The target was a bacterial acetyltransferase of the GNAT family, or possibly a single domain of one, and the binder was a nanobody of 118 residues. Numbering here is sequential along each chain and follows no antibody scheme.

Target sequence: MYRADGDTSTVLGAFDAERLVGTVMVGHDGHRGWVYYLAVDDRMRGTGLGQRMMAAAEDWLRANGVVKVQLMVRSGNDLVLGFYEHLGYEDANVQVRSKWLIQPTN

Starting nanobody: EVQLQESGGGLVQAGGSLRLSCAASGSSISGKAMGWYRQAPGKQREVVAVITPDGLTLYVDSVKGRFTISRDNAKNTVYLQMNSLKPEDTAVYYCNVLKELGGPPREWGKGTLVTVSS

Predicted structure:
């Protein structure tokens, strides 16, 4: 597994030979860990790759002194919720609110 | 919904360079992980480079050291600088958001053809 480093984040890639088959972006804010993106090639379904990528992200967070990791799932995506619940992720019972501090341009 | 238009492809001799552009419209790519993909004839579309919202990058080994992915969020654009091109790089190149687990279906642009002659 290969990575590119930032101060508080990293991106981990999984390769099947020369094919990039999985990507996870993970970081921390000095308090909590966060998984931002988990992408797994559809051809790798049923191989346990997603679980192994999450384990690698969690290991990276532990190595950085993080004791709790969080993530967000799009509303209505019960299949993805089931995936994370299988890995031990629980409903945090919060709602996310956001505000643009600099308006994005189109 | 985001619309993507790839450009900058063409015919180039082995060892040459090209710079691809991916102009996004209809929605901002700020905050999204983006990738360049390529599809050679008879093969599946494969990611070759990834860039995170914060500018971290990943490359497949076959292009590492030769290709550079970059982004300009103010222009809503992603780039791929391709140097030291080889005939094996011949493909139609596409850009898109990274496919998140359980994310919505992605729509693809027409791509831009890169042909590298020996």

The site spanned target strands carrying S9, V11, L20, T23 and M25, a loop from Y37 to V40, and helical positions including R43 and F83. Loop residues N77, W100 and P104 also belonged to it.

Every structure, and every verdict on whether binding rose, fell or held steady, came from computation rather than measurement. Each design made one replacement in the template, the best nanobody up to that point, and was compared with it.

## Design 1: D54N

The nanobody's D54, in CDR2, had no steady contact with the target. D54N was worth a look, because it improved predicted binding, and it entered the template.

N54 formed a hydrogen bond with the target's S9, which the nanobody's L56 now touched as well. Some contacts elsewhere disappeared, including a salt bridge from the nanobody's E100 to the target's R74. Asparagine is about the size of aspartate but is neutral and can donate hydrogen bonds, which probably suited this edge of the site.

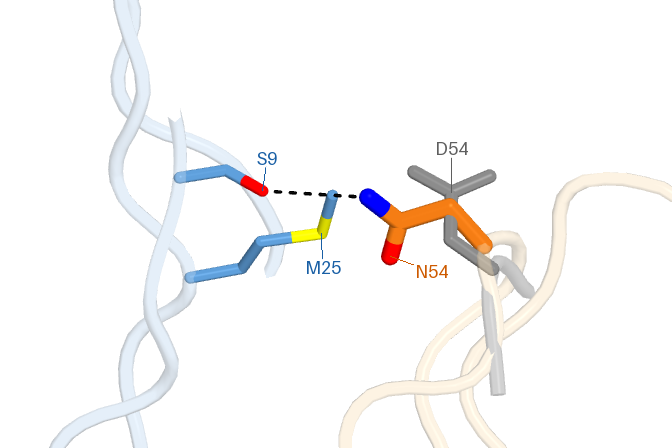
D54N near the target's S9 and M25, with the old side chain in gray, the new one in orange and target residues in blue. In every panel, a dashed line is a polar contact in that particular model; the description keeps to bonds found in a majority of the models.

## Design 2: L58K

L58, also in CDR2, rested against the target's V11. In the computational screen, L58K was predicted to weaken binding sharply, and the template kept its leucine.

No reliable binding pose emerged, so there were no new contacts to inspect. A charged amine was probably a poor substitute for a nonpolar group next to valine.

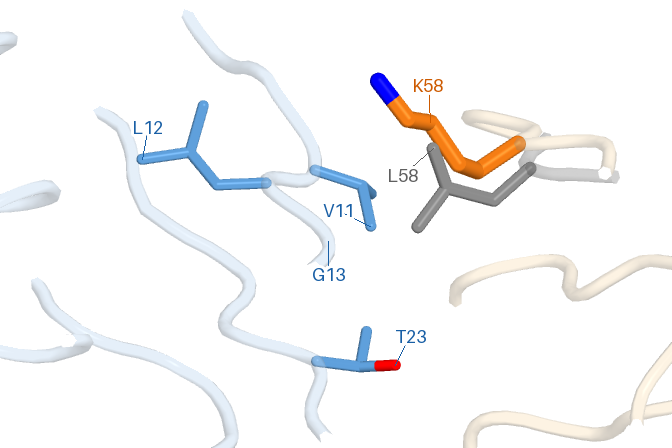
L58K with the target's V11, L12, G13 and T23.

## Design 3: G102R

G102, in CDR3, hydrogen-bonded through its backbone to the target's N77. With G102R, predicted binding stayed about where it was, and the replacement was not carried forward.

R102 kept that bond, added another to the backbone of the target's L79, and lay against L79 and V80. The cost of immobilizing a long, flexible side chain may have offset these gains. A longer list of contacts did not by itself make a better design.

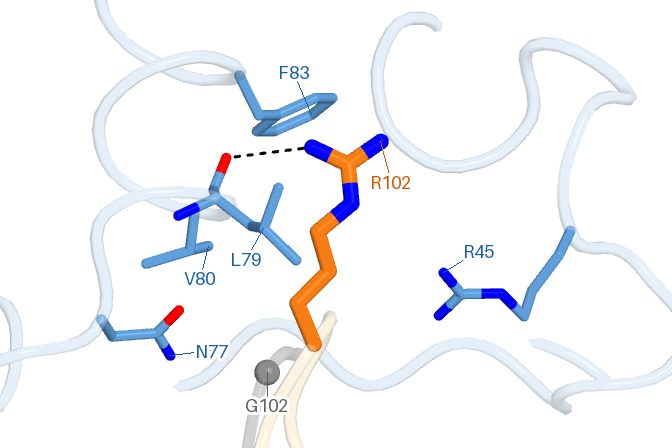
G102R with the target's R45, N77, L79, V80 and F83.

## Design 4: L56V

L56, in CDR2, lay along the target's S9, T10 and V11. L56V deserved attention because it severely impaired modelled binding, and it was discarded.

The complex could not be modelled with confidence. Valine is nonpolar like leucine, but it is shorter and branches nearer the backbone, so it may have failed to reach across this strand.

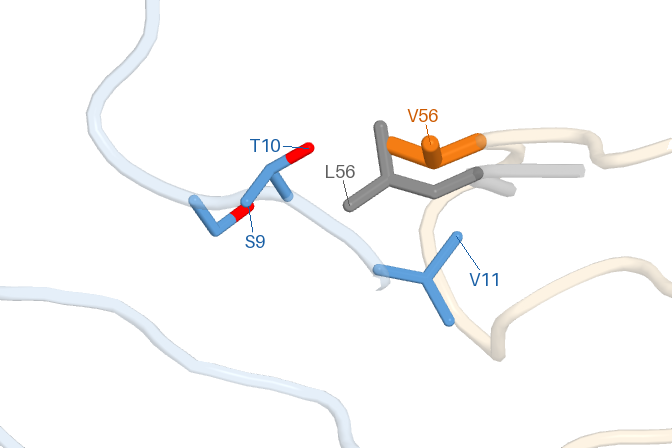
L56V beside the target's S9, T10 and V11.

## Design 5: L101T

L101, in CDR3, made a backbone-to-backbone hydrogen bond with the target's L38, while its side chain touched the target's F83. The screen predicted weaker binding for L101T, so the template was unchanged.

T101 preserved the backbone bond and added a hydrogen bond from its side chain to the L38 backbone, but it lost F83. The extra polar contact apparently could not repay the loss of nonpolar packing against that ring.

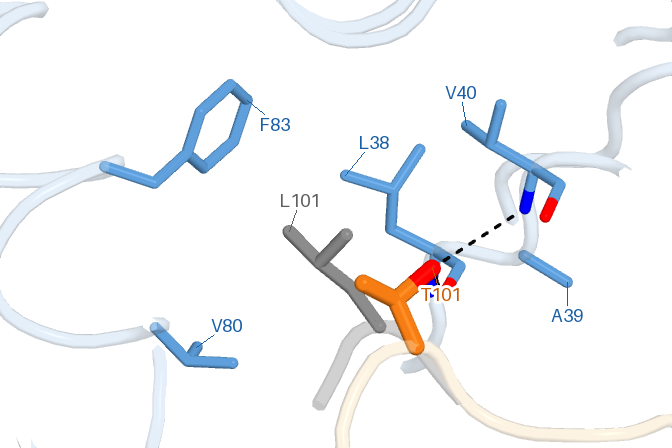
L101T among the target's L38, A39, V40, V80 and F83.

## Design 6: E100F

The nanobody's E100, in CDR3, leaned against the target's Y37. With E100F, predicted binding fell steeply, and the glutamate stayed.

Placing a ring beside a tyrosine can look attractive, but this design gave no trustworthy pose. The lost negative charge may have mattered, since E100 had paired with the target's R74 in the starting model, although that pairing was absent in the template.

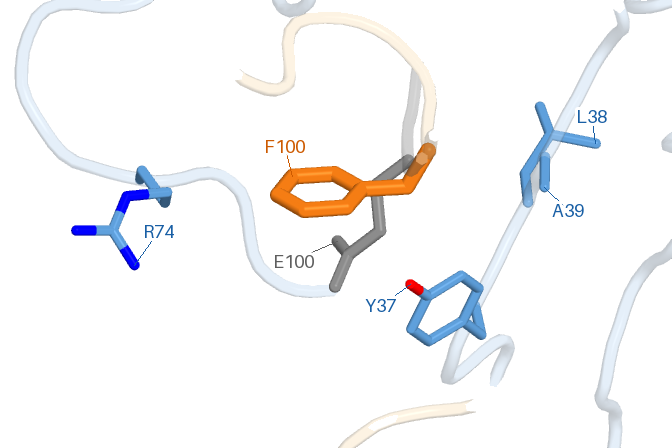
E100F with the target's Y37, L38, A39 and R74.

## Design 7: E100I

The next replacement put isoleucine at the same position, where the nanobody's E100 touched the target's Y37. E100I was informative because it impaired predicted binding, though less than phenylalanine had, and it was set aside.

I100 still touched Y37, while a distant hydrogen bond from the backbone of the nanobody's A74 to the target's T105 was lost. Contact with the tyrosine seemed insufficient, again suggesting a role for glutamate's charge or polarity.

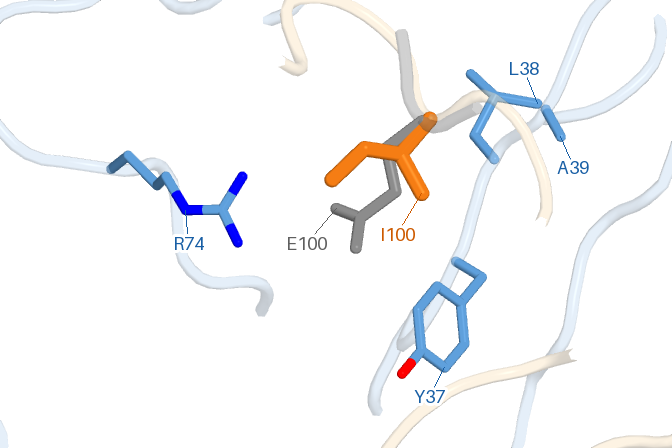
E100I with the target's Y37, L38, A39 and R74.

## Design 8: L58N

Asparagine was then tried in place of the nanobody's L58, which sat against the target's V11. In the screen, L58N was predicted to weaken binding greatly, and it was dropped.

As with lysine, no dependable pose was found. Because a neutral polar residue fared as badly as a charged one, the likely common problem was the loss of leucine's hydrophobic surface.

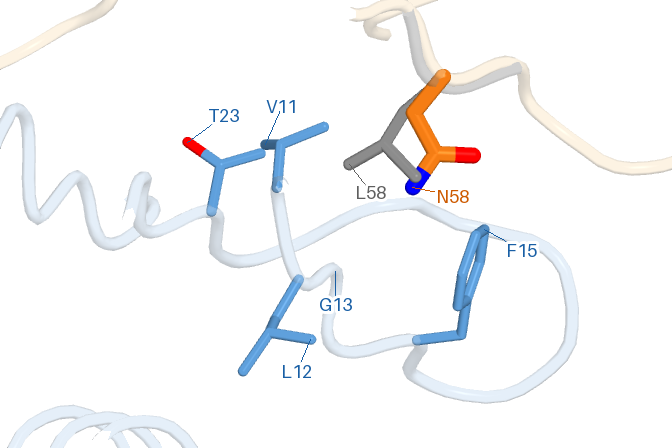
L58N laid onto the earlier design's pose, with the target's V11, L12, G13, F15 and T23.

## Design 9: T52M

T52, in CDR2, contacted the target's V11 and M25. With T52M, predicted binding went up, and the template now carried both D54N and T52M.

M52 kept those partners and also reached the target's Y37. These residues offered a largely nonpolar surface, and methionine's long, flexible side chain probably covered it more fully than the short, polar threonine had.

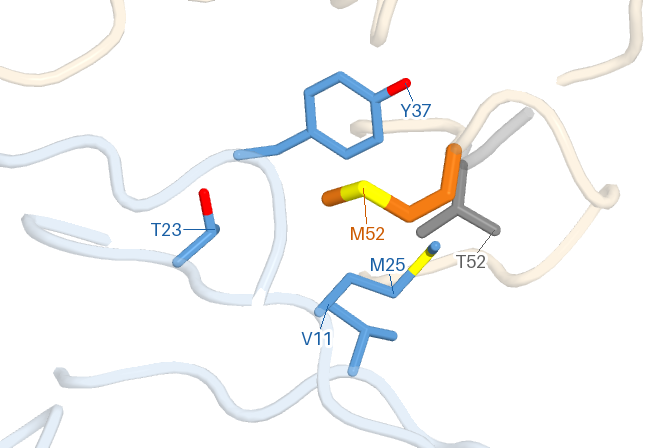
T52M with the target's V11, T23, M25 and Y37.

## Design 10: E100W

In the new template, the nanobody's E100 still lay against the target's Y37. E100W merited a look because it lowered computed binding, and it was not kept.

The tryptophan touched Y37 too, with no new partner. Phenylalanine, isoleucine and tryptophan had all removed the acid and all fared worse, which suggested a preference for glutamate's chemistry. The contacts did not explain why the largest of them did less harm than phenylalanine.

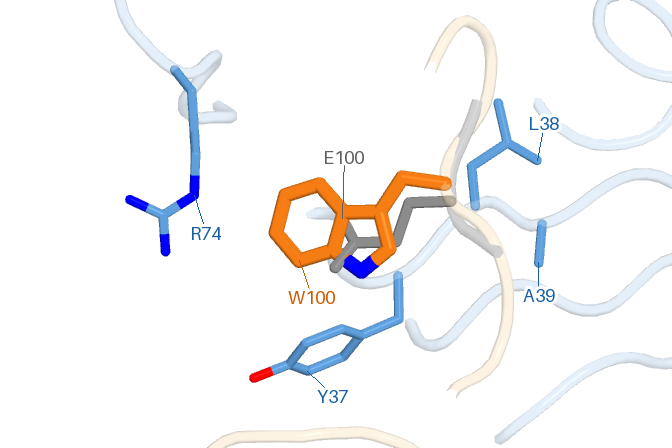
E100W with the target's Y37, L38, A39 and R74.

## Design 11: L101V

The nanobody's L101 bonded to the backbone of the target's L38 and touched its F83. The screen predicted that L101V would weaken binding, so leucine remained.

V101 held the backbone bond and nestled against L38, but it no longer reached F83. Valine has nearly the shape of threonine without the hydroxyl, so their shared result pointed to side-chain length or branching more than to polarity.

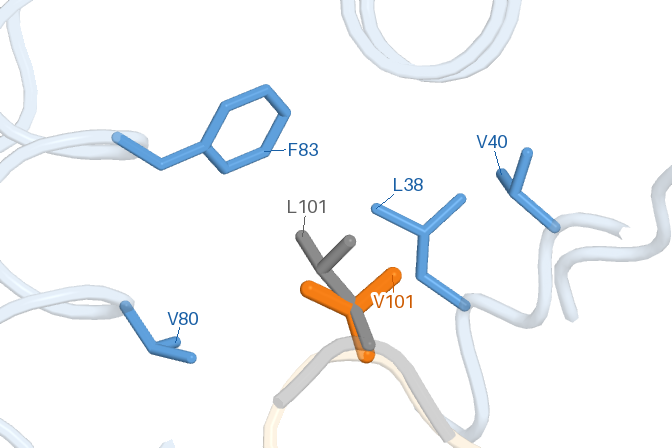
L101V among the target's L38, V40, V80 and F83.

## Design 12: L56N

L56N altered the CDR2 leucine that spanned the target's S9, T10 and V11. Modelled binding went down with this replacement, and the template stood.

N56 retained T10 and V11 but lost S9, and the nanobody's M52 exchanged the target's Y37 for T23. Asparagine branches at the same point as leucine but is polar, whereas valine is nonpolar but shorter. Together, the results suggested that this position needed both leucine's reach and its hydrophobicity.

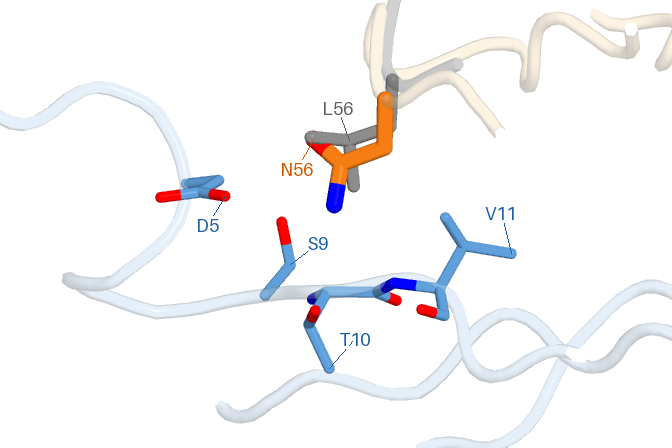
L56N with the target's D5, S9, T10 and V11.

## Design 13: L98Y

L98, in CDR3, was in contact with the target's A39. L98Y was instructive because it badly impaired predicted binding, and it was rejected.

The modelling did not settle on a credible complex. Tyrosine's large, rigid ring may not have fitted the space that leucine occupied, but without a pose this remained a guess.

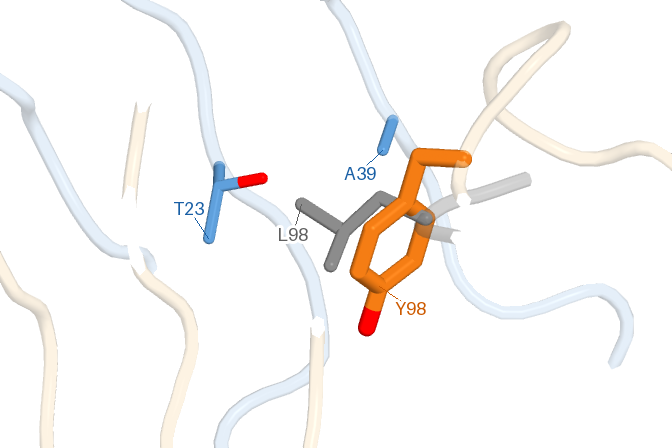
L98Y laid onto the earlier design's pose, with the target's T23 and A39.

## Design 14: G31K

G31, in CDR1, made a backbone hydrogen bond to the target's Y37. In the screen, G31K was predicted to weaken binding, and it was not adopted.

K31 preserved that bond and gained contact with the target's W100, while the nanobody's S28 lost touch with the target's P104. There appeared to be room for a side chain, so the positive charge may have been the drawback.

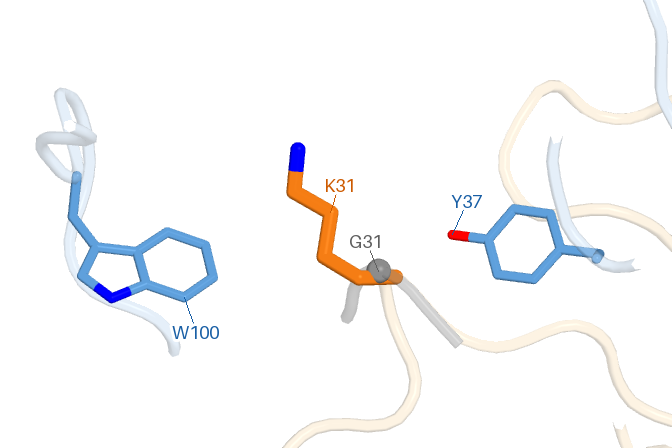
G31K beside the target's Y37 and W100.

## Design 15: G31E

Glutamate was next placed at the nanobody's G31, whose backbone bonded to the target's Y37. With G31E, predicted binding rose, and the replacement joined D54N and T52M in the template.

E31 kept the Y37 bond and lay against the target's W100, just as lysine had, so these contacts could not explain the opposite outcomes. Charge was the most obvious difference. The surroundings may have favored an acid, although no salt bridge appeared to support that idea.

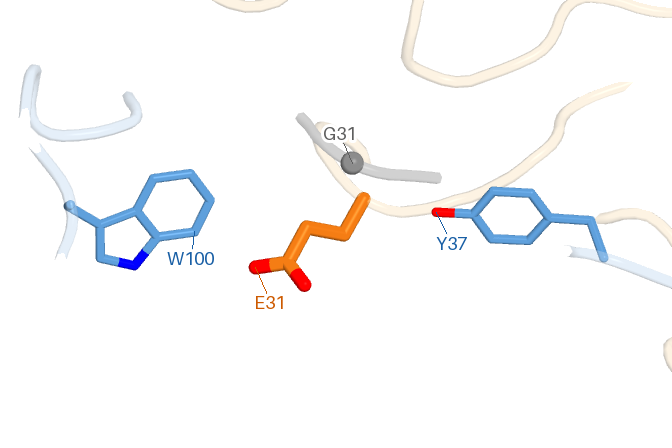
G31E beside the target's Y37 and W100.

## Design 16: A33G

A33, in CDR1, touched the target's Y37. A33G was worth examining because it reduced predicted binding, and the template retained alanine.

G33 traded that packing for a backbone hydrogen bond to Y37. The nanobody's L98 gained a similar bond, while its E31 lost one. Alanine's methyl group had probably supported the tyrosine ring, and glycine may also have made the backbone more flexible.

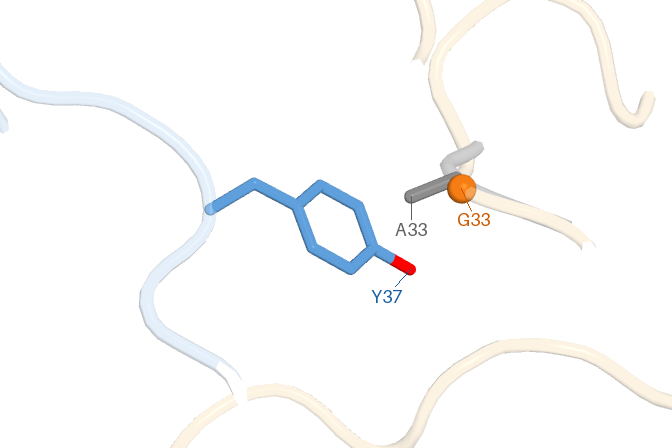
A33G next to the target's Y37.

## Design 17: S30T

S30, in CDR1, only grazed the target's W100 and P104. The screen predicted essentially unchanged binding for S30T, so serine stayed.

T30 made firmer contact with the target's W100, and a salt bridge appeared between the nanobody's K99 and the target's D42. Neither brought a clear benefit, perhaps because an added methyl group at the rim of an interface buries little surface.

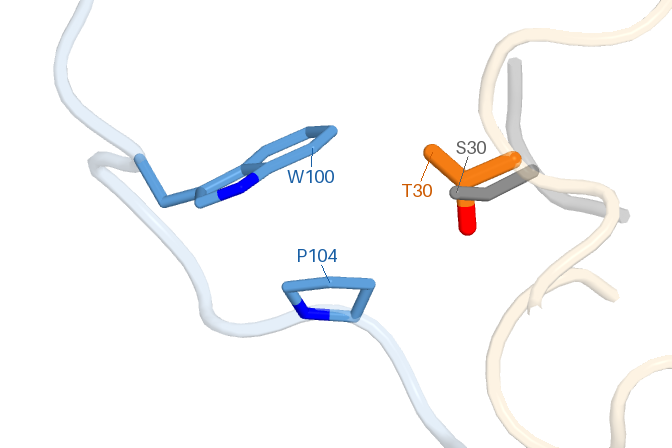
S30T near the target's W100 and P104.

## Design 18: M52I

The nanobody's M52 bridged the target's V11, M25 and Y37. With M52I, computed binding declined, and methionine was retained.

I52 touched the same residues, so the identity of its partners did not explain the decline. Isoleucine, like the original threonine, branches right beside the backbone. Methionine's unbranched chain probably adapted better to this surface, making fit important as well as hydrophobicity.

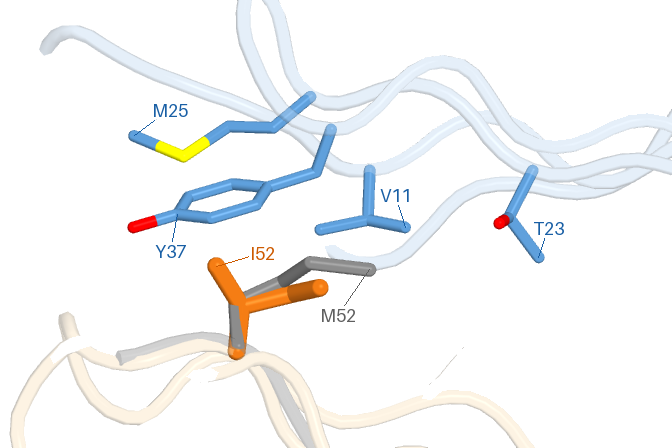
M52I with the target's V11, T23, M25 and Y37.

## Design 19: Y59I

Y59, in CDR2, made only glancing contact with the target's F15. Y59I was notable because it impaired predicted binding, and it was left out.

I59 merely brushed the target's Y2, and such marginal contacts did not account for the result. The tyrosine may have helped to support the nanobody's own structure around CDR2.

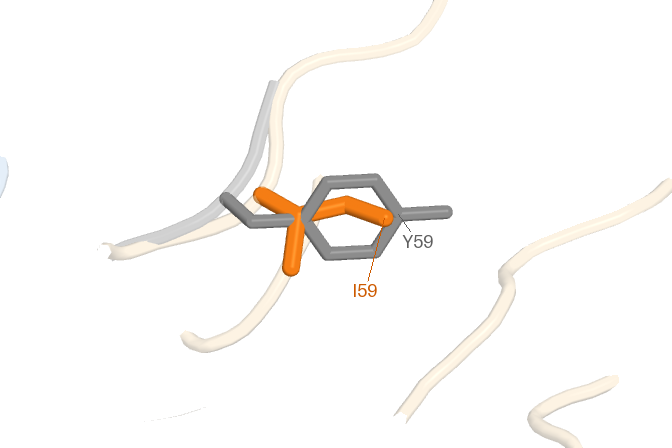
Y59I, with no target residue close enough to be drawn.

## What the target favored

The best nanobody was design 15, which combined G31E, T52M and D54N. Its predicted binding was far better than that of the starting nanobody, although the modelled interface was only moderately confident.

Final nanobody: EVQLQESGGGLVQAGGSLRLSCAASGSSISEKAMGWYRQAPGKQREVVAVIMPNGLTLYVDSVKGRFTISRDNAKNTVYLQMNSLKPEDTAVYYCNVLKELGGPPREWGKGTLVTVSS

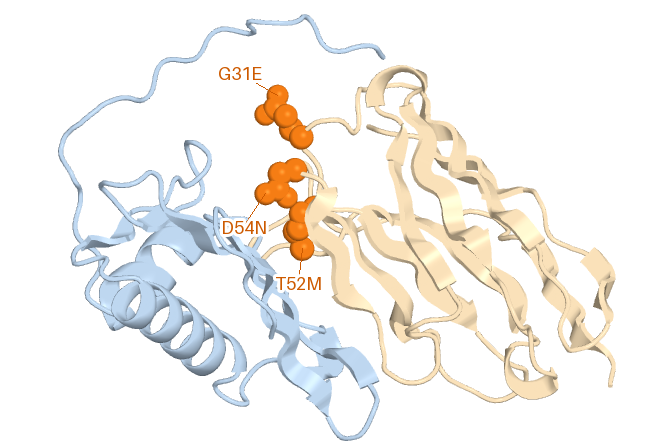
The final complex, with the target in pale blue, the nanobody in pale orange and the side chains that differ from the start as orange spheres.

In CDR2, the predictions favored nonpolar side chains of the right shape against the target's strands: methionine at 52 across V11, M25 and Y37, leucine at 56 along S9 and T10, and leucine at 58 against V11 and L20. At nanobody position 54, they preferred a neutral amide that could hydrogen-bond to the target's S9.

The target's Y37 was a hub, met by the nanobody's E31, A33, M52, P53 and E100. The predictions favored glutamate at 31, also touching the target's W100, along with alanine at 33 and glutamate at 100. In CDR3, they favored leucine at 98 and at 101, where the backbone bonded to the target's L38 and the side chain reached its F83. The nanobody's framework residues Q44 and V47 met the target's R43 and L20, but were never varied.

The predictions argued against shortening the leucines at nanobody positions 56 and 101, making 56 or 58 polar, or branching 52 next to the backbone. They also disfavored hydrophobic replacements at 100, lysine at 31, glycine at 33, tyrosine at 98 and isoleucine at 59. Positions 30 and 102 tolerated the larger side chains tried there, but the added contacts brought no predicted gain.